# Editing a nanobody against a sel1 repeat family protein

The target is a sel1 repeat family protein from Morganella, and the binder is a nanobody. Both chains are numbered sequentially as shown.

Target sequence: MQNIELLNIKAIQGETNAQFLLGTLYLTGRYGVKKDIEKGKYYLRIAAGKGDSDAKRFLALQYYNEKDYIEFLTLFYEYCRDIIEQSAE

Starting nanobody: EVQLVESGGGLVQPGGSLRLSCAASGFTFRFYAIAWFRQAPGKEREFVAESIRPDATIYGASVVGRFTMSRDDSKNTVYLQMNSLRAEDTAVYYCAALRQGSPDEEPPYWGQGTLVTVSS

Co-folded model of the target and the binder:
């Protein structure tokens, strides 16, 4: 799919929204993207490291599904802090 | 319960523009990805666009560069701005919703559709 190719280019260039979107597509395997959990996590970790709160939430859900509860709680705590800080502004 | 209501369809000439709307209710809009699909007579349903969140949207290859999807979480509404319309864009356009991060390929919730006809 041509849009996936452009998305890959933007993600390599460091666009956080592209990294988030590509990560979610690899986690779910939608729109012709072959499901690849490790690639999904890879891109979501990059986006989360840049402060993308939804990337933290998606990673947390994935770790919960894998029963990696320490990683889940760590990310979920960070997500909740982000939401509280965004609301306080 | 869950409702998705499309509007804005109609008859338009080639090269023209239309803006579709999809008003959603019955779920926490922020946690759902919203997508547009279309189905022309005698053809399989085709993915058009999906907005996971306001600044994270993906488009089908047949519409990229011509269609722009936008999302207004304050109004529980998504929009599809369709420019440079062609005869092959004639279809019933459906709004659909699925929980963000769901592994399901097919959305569980669908609107009734709105007809777009591109004809001279």

Every structure and every verdict on binding in this text is computed; none comes from an experiment.

## CDR1 and CDR2: positions 30, 52 and 53

Q: The starting nanobody is the first incumbent. What does R30Y + R53L do, with one substitution in CDR1 and one in CDR2?

A: The design is predicted to weaken binding by a wide margin, so the incumbent stays. In the incumbent, the binder's Arg30 forms a salt bridge with the target's Asp54. Its Arg53 forms salt bridges with Asp52 and Asp54, hydrogen-bonds to Asn17 and rests against Phe20. The variant has no reliable modelled pose, so its own contacts can't be read. A likely reason is that neither tyrosine nor leucine carries the positive charge that faced those acids, though the pair can't be separated.

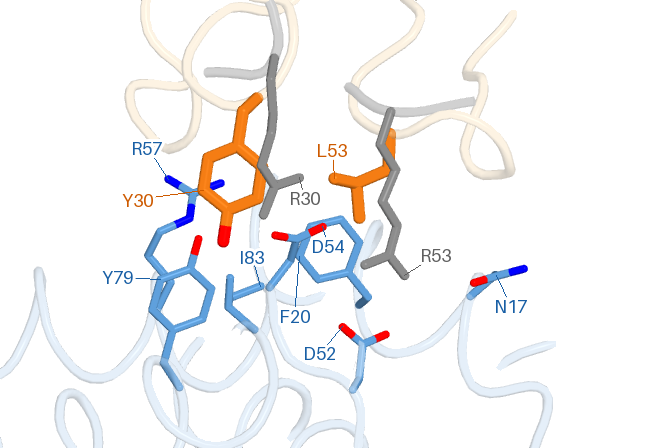
The R30Y + R53L side chains (orange) are laid over the earlier pose (gray), with target residues including Asn17, Phe20, Asp52 and Asp54 in blue. Dashes in these pictures mark polar contacts in a single prediction; only those that persist from model to model count as bonds in the text.

Q: What about I52V + T57L in CDR2, together with E105P in CDR3?

A: Predicted binding is essentially unchanged, and the incumbent stays. The binder's Ile52 touches the target's Phe20 and Leu21; Val52 keeps Phe20 but loses Leu21. Position 57 only grazes Leu21 and position 105 only grazes the target's Arg30, before and after. With so little contact altered, a flat result seems reasonable.

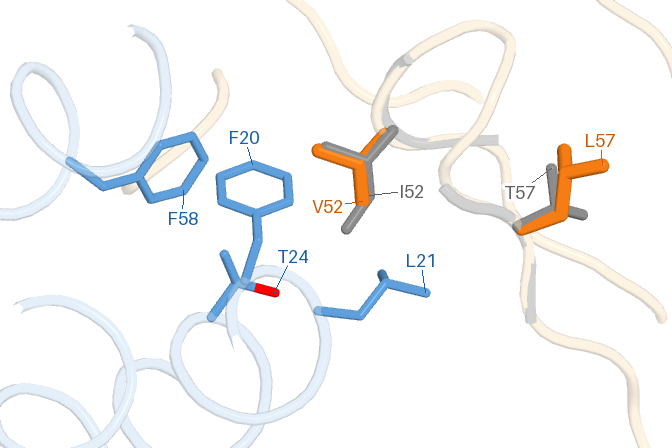
I52V + T57L is shown near the target's Phe20, Leu21, Thr24 and Phe58.

Q: And I52L + R53S in CDR2 with L98Y in CDR3?

A: This design is predicted to weaken binding, and it is set aside. The incumbent's Ile52 sits on Phe20 and Leu21, its Arg53 engages Asn17, Phe20, Asp52 and Asp54, and its Leu98 lies against the target's Arg30. The variant's pose is too uncertain to show what replaces them. Serine is short and uncharged, so lost pairing with the two aspartates may contribute, but three substitutions share the result.

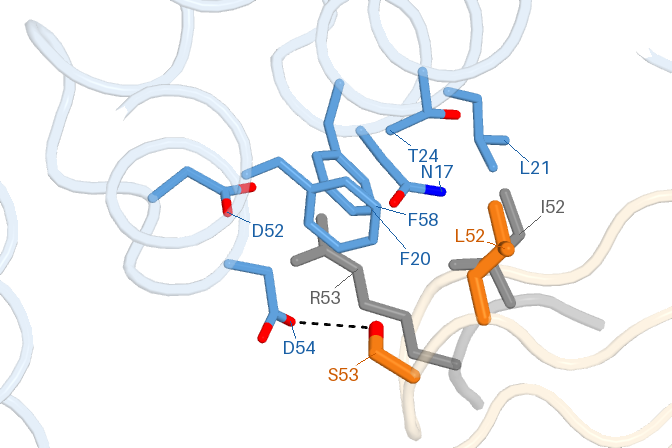
I52L + R53S is shown beside target residues including Asn17, Phe20, Asp52 and Asp54.

## The outer part of CDR3

Q: How does S102T + P103T fare?

A: No real change in binding is predicted, and the incumbent remains. Ser102 and Pro103 make only fringe contacts, both near the target's Thr28 and the proline also near Lys35. Thr102 additionally comes near the target's Arg30, while Thr103 settles more firmly against Thr28. Both new side chains are small and uncharged, which may be why the edge of the interface tolerates them.

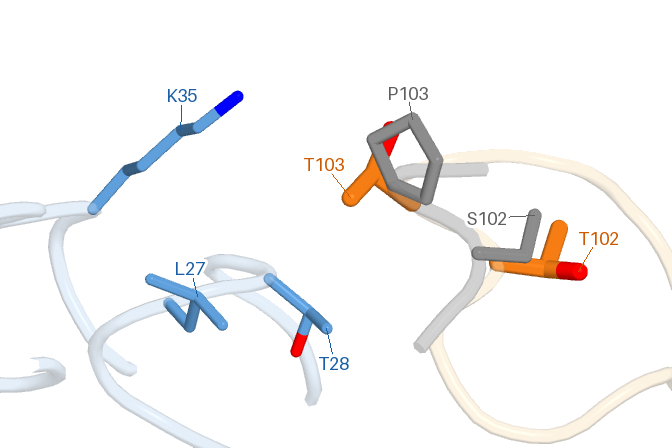
S102T + P103T is shown near the target's Leu27, Thr28 and Lys35.

## CDR2 with its neighbours in CDR1 and CDR3

Q: What follows from E50D + D55E in CDR2, plus S102R in CDR3?

A: Binding is predicted to weaken, so none of the three is kept. In the incumbent, Glu50 forms a salt bridge with the target's Arg30 and a hydrogen bond to Tyr31, Asp55 touches Asn17, and Ser102 is marginal. No dependable pose shows the new arrangement. The swaps at 50 and 55 preserve charge but alter side-chain length, which may disturb the fit; S102R could equally be involved.

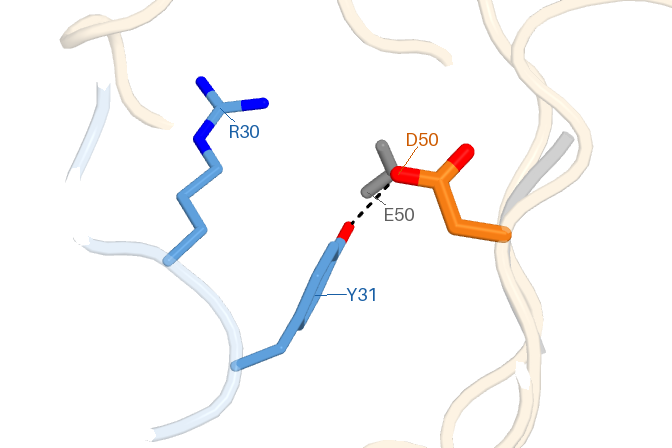
E50D is shown facing the target's Arg30 and Tyr31.

Q: What does F31W + R53P do, again pairing CDR1 with CDR2?

A: A large loss of binding is predicted, and the incumbent stands. Its Phe31 lies against the target's Arg57, while Arg53 holds Asn17, Phe20, Asp52 and Asp54. The variant can't be placed with confidence. Proline has no charge to offer the aspartates, a plausible part of the loss, but the tryptophan's share remains unknown.

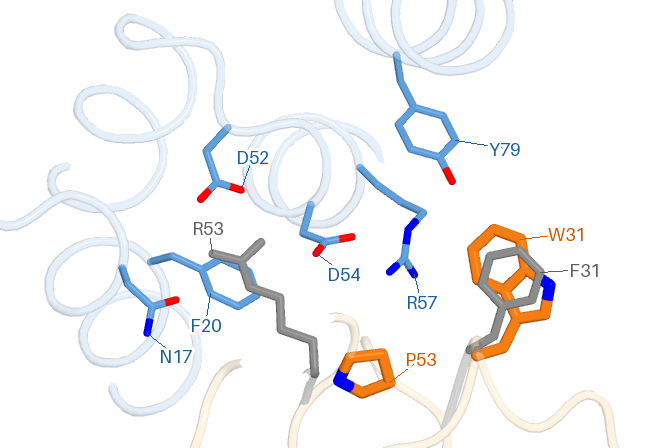
F31W + R53P is shown among target residues including Phe20, Asp52, Asp54 and Arg57.

Q: What if I52V and E105P are combined without a substitution at 57?

A: The design is predicted to bind about as well as the incumbent, which is retained. Val52 keeps both Phe20 and Leu21, and Pro105 still only skirts the target's Arg30. Elsewhere, Ala56 gains Leu21 and the backbone of Asp104 hydrogen-bonds to the target's Arg30. Against that, the salt bridges from the binder's Arg30 to Asp54 and from Glu50 to the target's Arg30 disappear, as does Ile58's contact with Asn3. These gains and losses may roughly cancel.

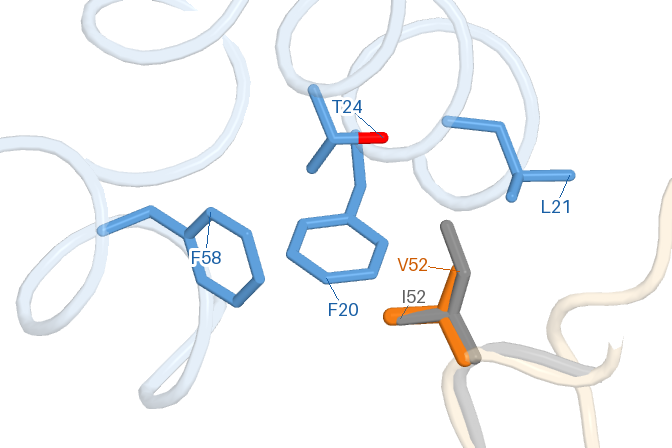
I52V is shown near the target's Phe20, Leu21, Thr24 and Phe58.

Q: Can tyrosine serve at two positions, as A56Y in CDR2 + Q100Y in CDR3?

A: The pair is predicted to weaken binding and is not adopted. Ala56 is a small residue against Phe20, and Gln100 hydrogen-bonds to Arg57 while touching Phe58. The model gives no trustworthy view of the tyrosines. Tyrosine is much bulkier than alanine, so crowding at 56 is possible, but the effects of the two substitutions are not separated.

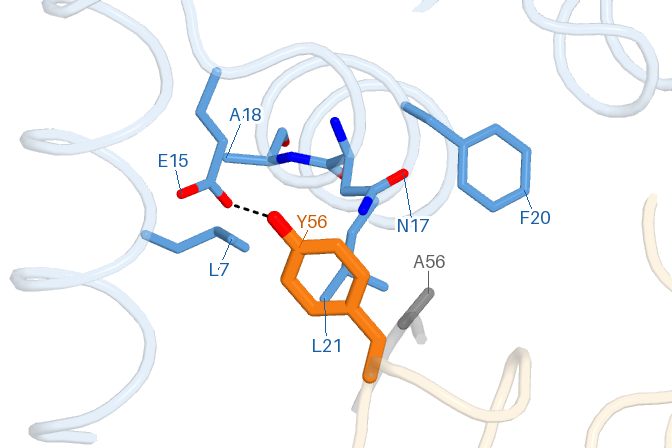
A56Y is shown near target residues including Asn17, Phe20 and Leu21.

Q: What does F31E in CDR1 do alongside Q100I + E105Y in CDR3?

A: Predicted binding weakens, leaving the incumbent in place. There, Phe31 covers Arg57, Gln100 hydrogen-bonds to Arg57 and touches Phe58, and Glu105 barely reaches the target's Arg30. The new contacts are unresolved. Isoleucine's side chain can't replace glutamine's hydrogen bond, which may matter, although any of the three could be responsible.

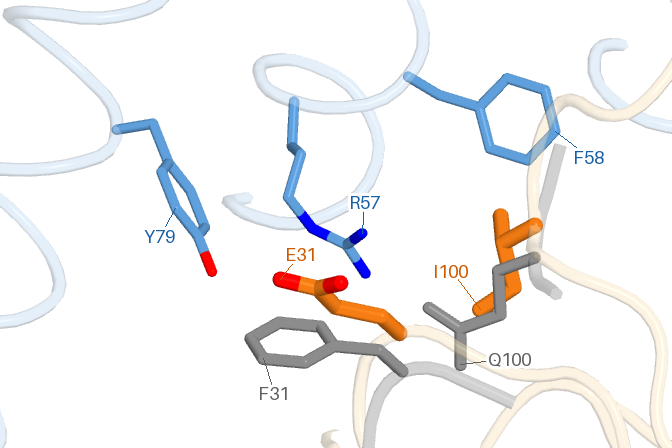
F31E + Q100I is shown near the target's Arg57, Phe58 and Tyr79.

Q: How does T57I + I58V in CDR2 with L98F in CDR3 compare?

A: This design is predicted to strengthen binding, and all three substitutions carry forward in a new incumbent. Ile57 still only brushes Leu21. Val58 has looser contacts than Ile58 had, near Leu21 and Tyr31 but no longer Asn3. Phe98 remains against the target's Arg30, which also gains hydrogen bonds from the backbones of Ser102 and Asp104 but loses its salt bridge with Glu50. Phenylalanine's larger aromatic surface may help cover that arginine, though the trio shares the credit.

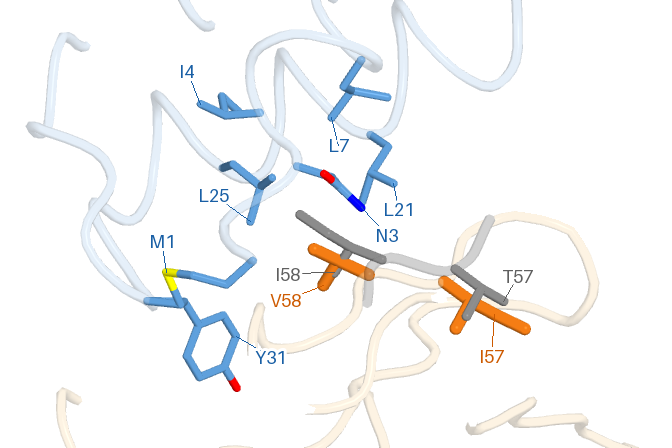
T57I + I58V is shown near target residues including Asn3, Ile4, Leu21 and Tyr31.

## Position 53, then the base of CDR1

Q: What does R53Y do as a single substitution?

A: Binding is predicted to weaken greatly, and the incumbent keeps Arg53. That residue supplies salt bridges to Asp52 and Asp54, a hydrogen bond to Asn17 and contact with Phe20. Tyrosine's pose is not dependable. Tyrosine is polar and aromatic but lacks arginine's positive charge, the likeliest explanation for the loss. Here the result belongs to position 53 alone.

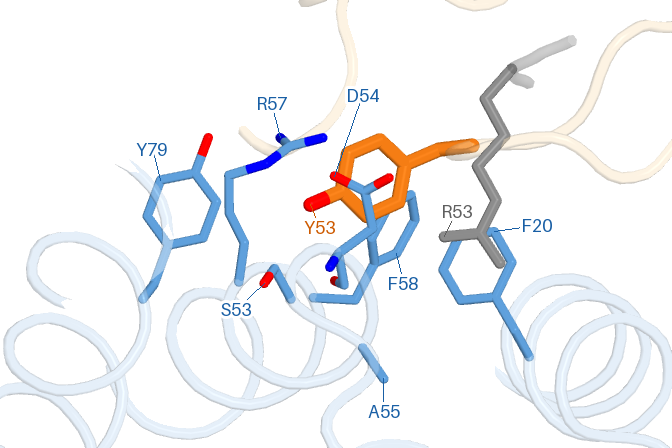
R53Y is laid over the earlier pose, near target residues including Phe20, Asp54, Arg57 and Phe58.

Q: What happens with A33D in CDR1 and E106D in CDR3?

A: Stronger binding is predicted, so both substitutions join the incumbent. Ala33 had no steady target contact, whereas Asp33 forms a salt bridge with the target's Arg30. Position 106 has no steady contact either way. Glu50 regains its salt bridge with that arginine and Pro103 meets Asn65, while the backbone hydrogen bonds from Ser102 and Asp104 are lost. Added negative charge beside Arg30 is a sensible explanation, but E106D was not tested separately.

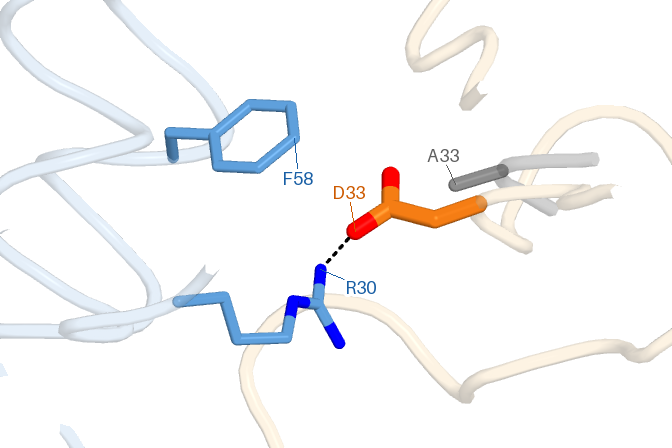
A33D is shown near the target's Arg30 and Phe58.

## The Arg57 and Phe58 surface

Q: What does F31E + Q100W do, spanning CDR1 and CDR3?

A: Binding is predicted to weaken sharply, and the incumbent stays. Yet the modelled contacts look busy: Glu31 forms a salt bridge with Arg57, and Trp100 touches Asp54, Arg57 and Phe58. Gln100's hydrogen bond to Arg57 is gone, as are Glu50's hydrogen bond to Tyr31 and Pro103's contact with Asn65. Those losses may count, but the contacts don't fully explain so large a drop.

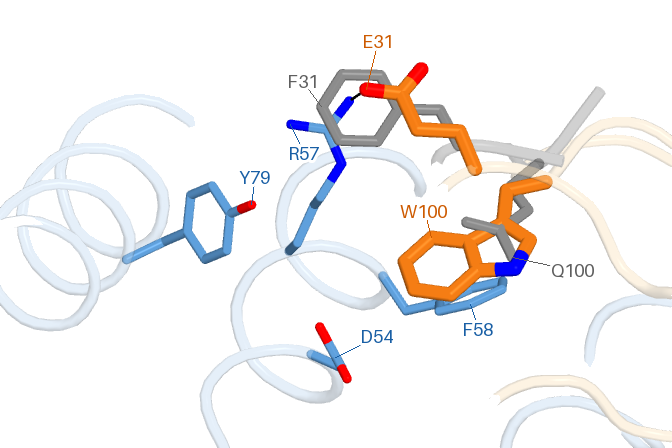
F31E + Q100W is shown near the target's Asp54, Arg57, Phe58 and Tyr79.

## The middle of CDR2

Q: Does I57L alter the picture?

A: Predicted binding holds steady, and Ile57 stays. Either side chain only grazes Leu21. The two are similar in size and both hydrophobic, consistent with the flat result.

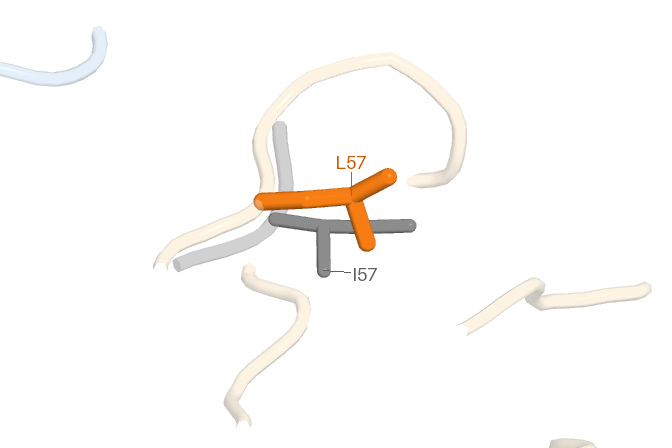
I57L is shown at a position with no target residue close enough to be drawn.

Q: What does I52V do by itself in the current incumbent?

A: It is predicted to strengthen binding by a large margin, and Val52 enters the new incumbent. Ile52 and Val52 touch the same residues: Phe20, Leu21 and Phe58. Nearby, Ala56 gains Leu21, while Tyr59 gains contact with Met1 and a backbone-to-backbone hydrogen bond with Gln2. The smaller valine may let CDR2 settle better, but the contacts do not account for the size of the gain.

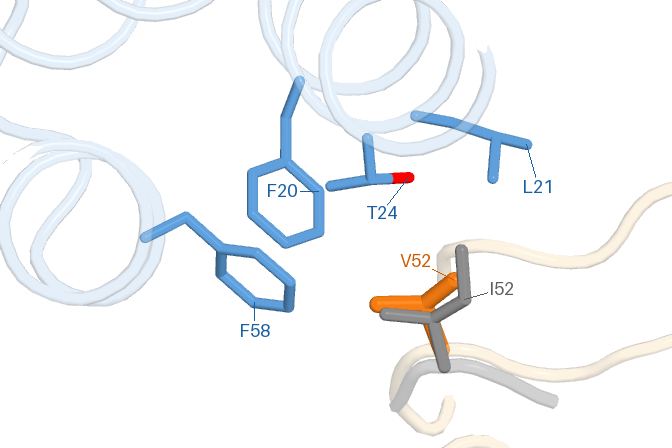
I52V is shown near the target's Phe20, Leu21, Thr24 and Phe58.

Q: Finally, what about D55N + V58E in CDR2 with G101Y in CDR3?

A: This design is predicted to weaken binding severely, so the incumbent survives. Its Asp55 hydrogen-bonds to Asn17 through both backbone and side chain, Val58 nestles against Asn3, Ile4 and Leu25, and Gly101's backbone hydrogen-bonds to Asn65. The variant's contacts can't be read reliably. A charged glutamate suits the greasy Ile4 and Leu25 poorly, a likely contributor, though the other two substitutions may also do harm.

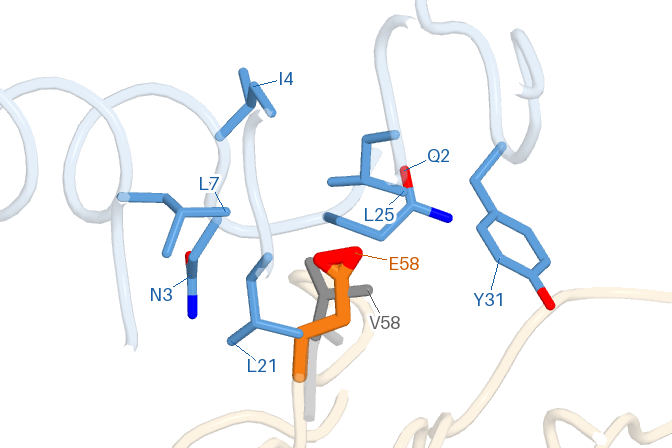
V58E is shown near target residues including Asn3, Ile4, Leu21 and Leu25.

## The final design

The best design carries A33D + I52V + T57I + I58V + L98F + E106D and is predicted to bind far more strongly than the starting nanobody.

Final nanobody: EVQLVESGGGLVQPGGSLRLSCAASGFTFRFYDIAWFRQAPGKEREFVAESVRPDAIVYGASVVGRFTMSRDDSKNTVYLQMNSLRAEDTAVYYCAAFRQGSPDEDPPYWGQGTLVTVSS

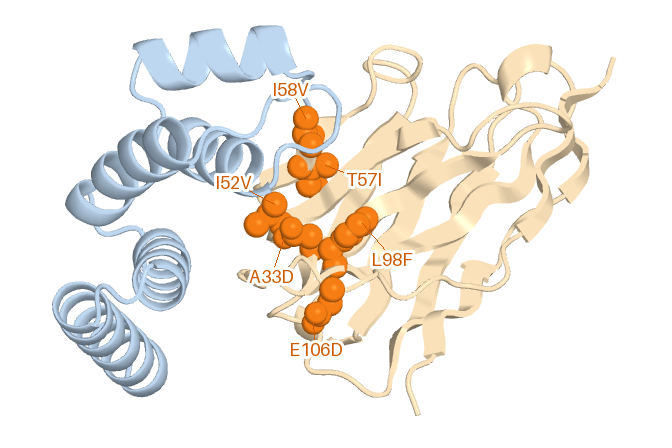
The whole final complex has the target in pale blue and the binder in pale orange, with side chains that differ from the start as orange spheres.

## What this target wants from a binder

The predictions most clearly favor arginine at binder position 53, facing Asp52 and Asp54. Leucine, serine, proline and tyrosine all appear in weaker designs, and tyrosine fails there alone. Arg30 also pairs with Asp54, but its only replacement was tested alongside a change at 53.

The target's Arg30 favors acidic partners: Glu50 and, probably, Asp33. Phe98 lies against the same arginine and arrived in an improved trio; tyrosine there appeared only in a weaker one.

Around Phe20 and Leu21, compact hydrophobic side chains look best. Val52 ranges from neutral to strongly helpful depending on its background, and Ala56 is worth keeping small, though tyrosine there was tested only in a pair. Val58 suits its hydrophobic surroundings, where a charge is best avoided. Position 57 accepts leucine or isoleucine.

Near Arg57 and Phe58, keeping Phe31 and Gln100 is the cautious choice: every design that changes either is predicted to be weaker, but always with other substitutions present. Asp55 and Gly101 deserve similar caution. The CDR3 edge is more forgiving, accepting threonine at 102 and 103 and proline at 105.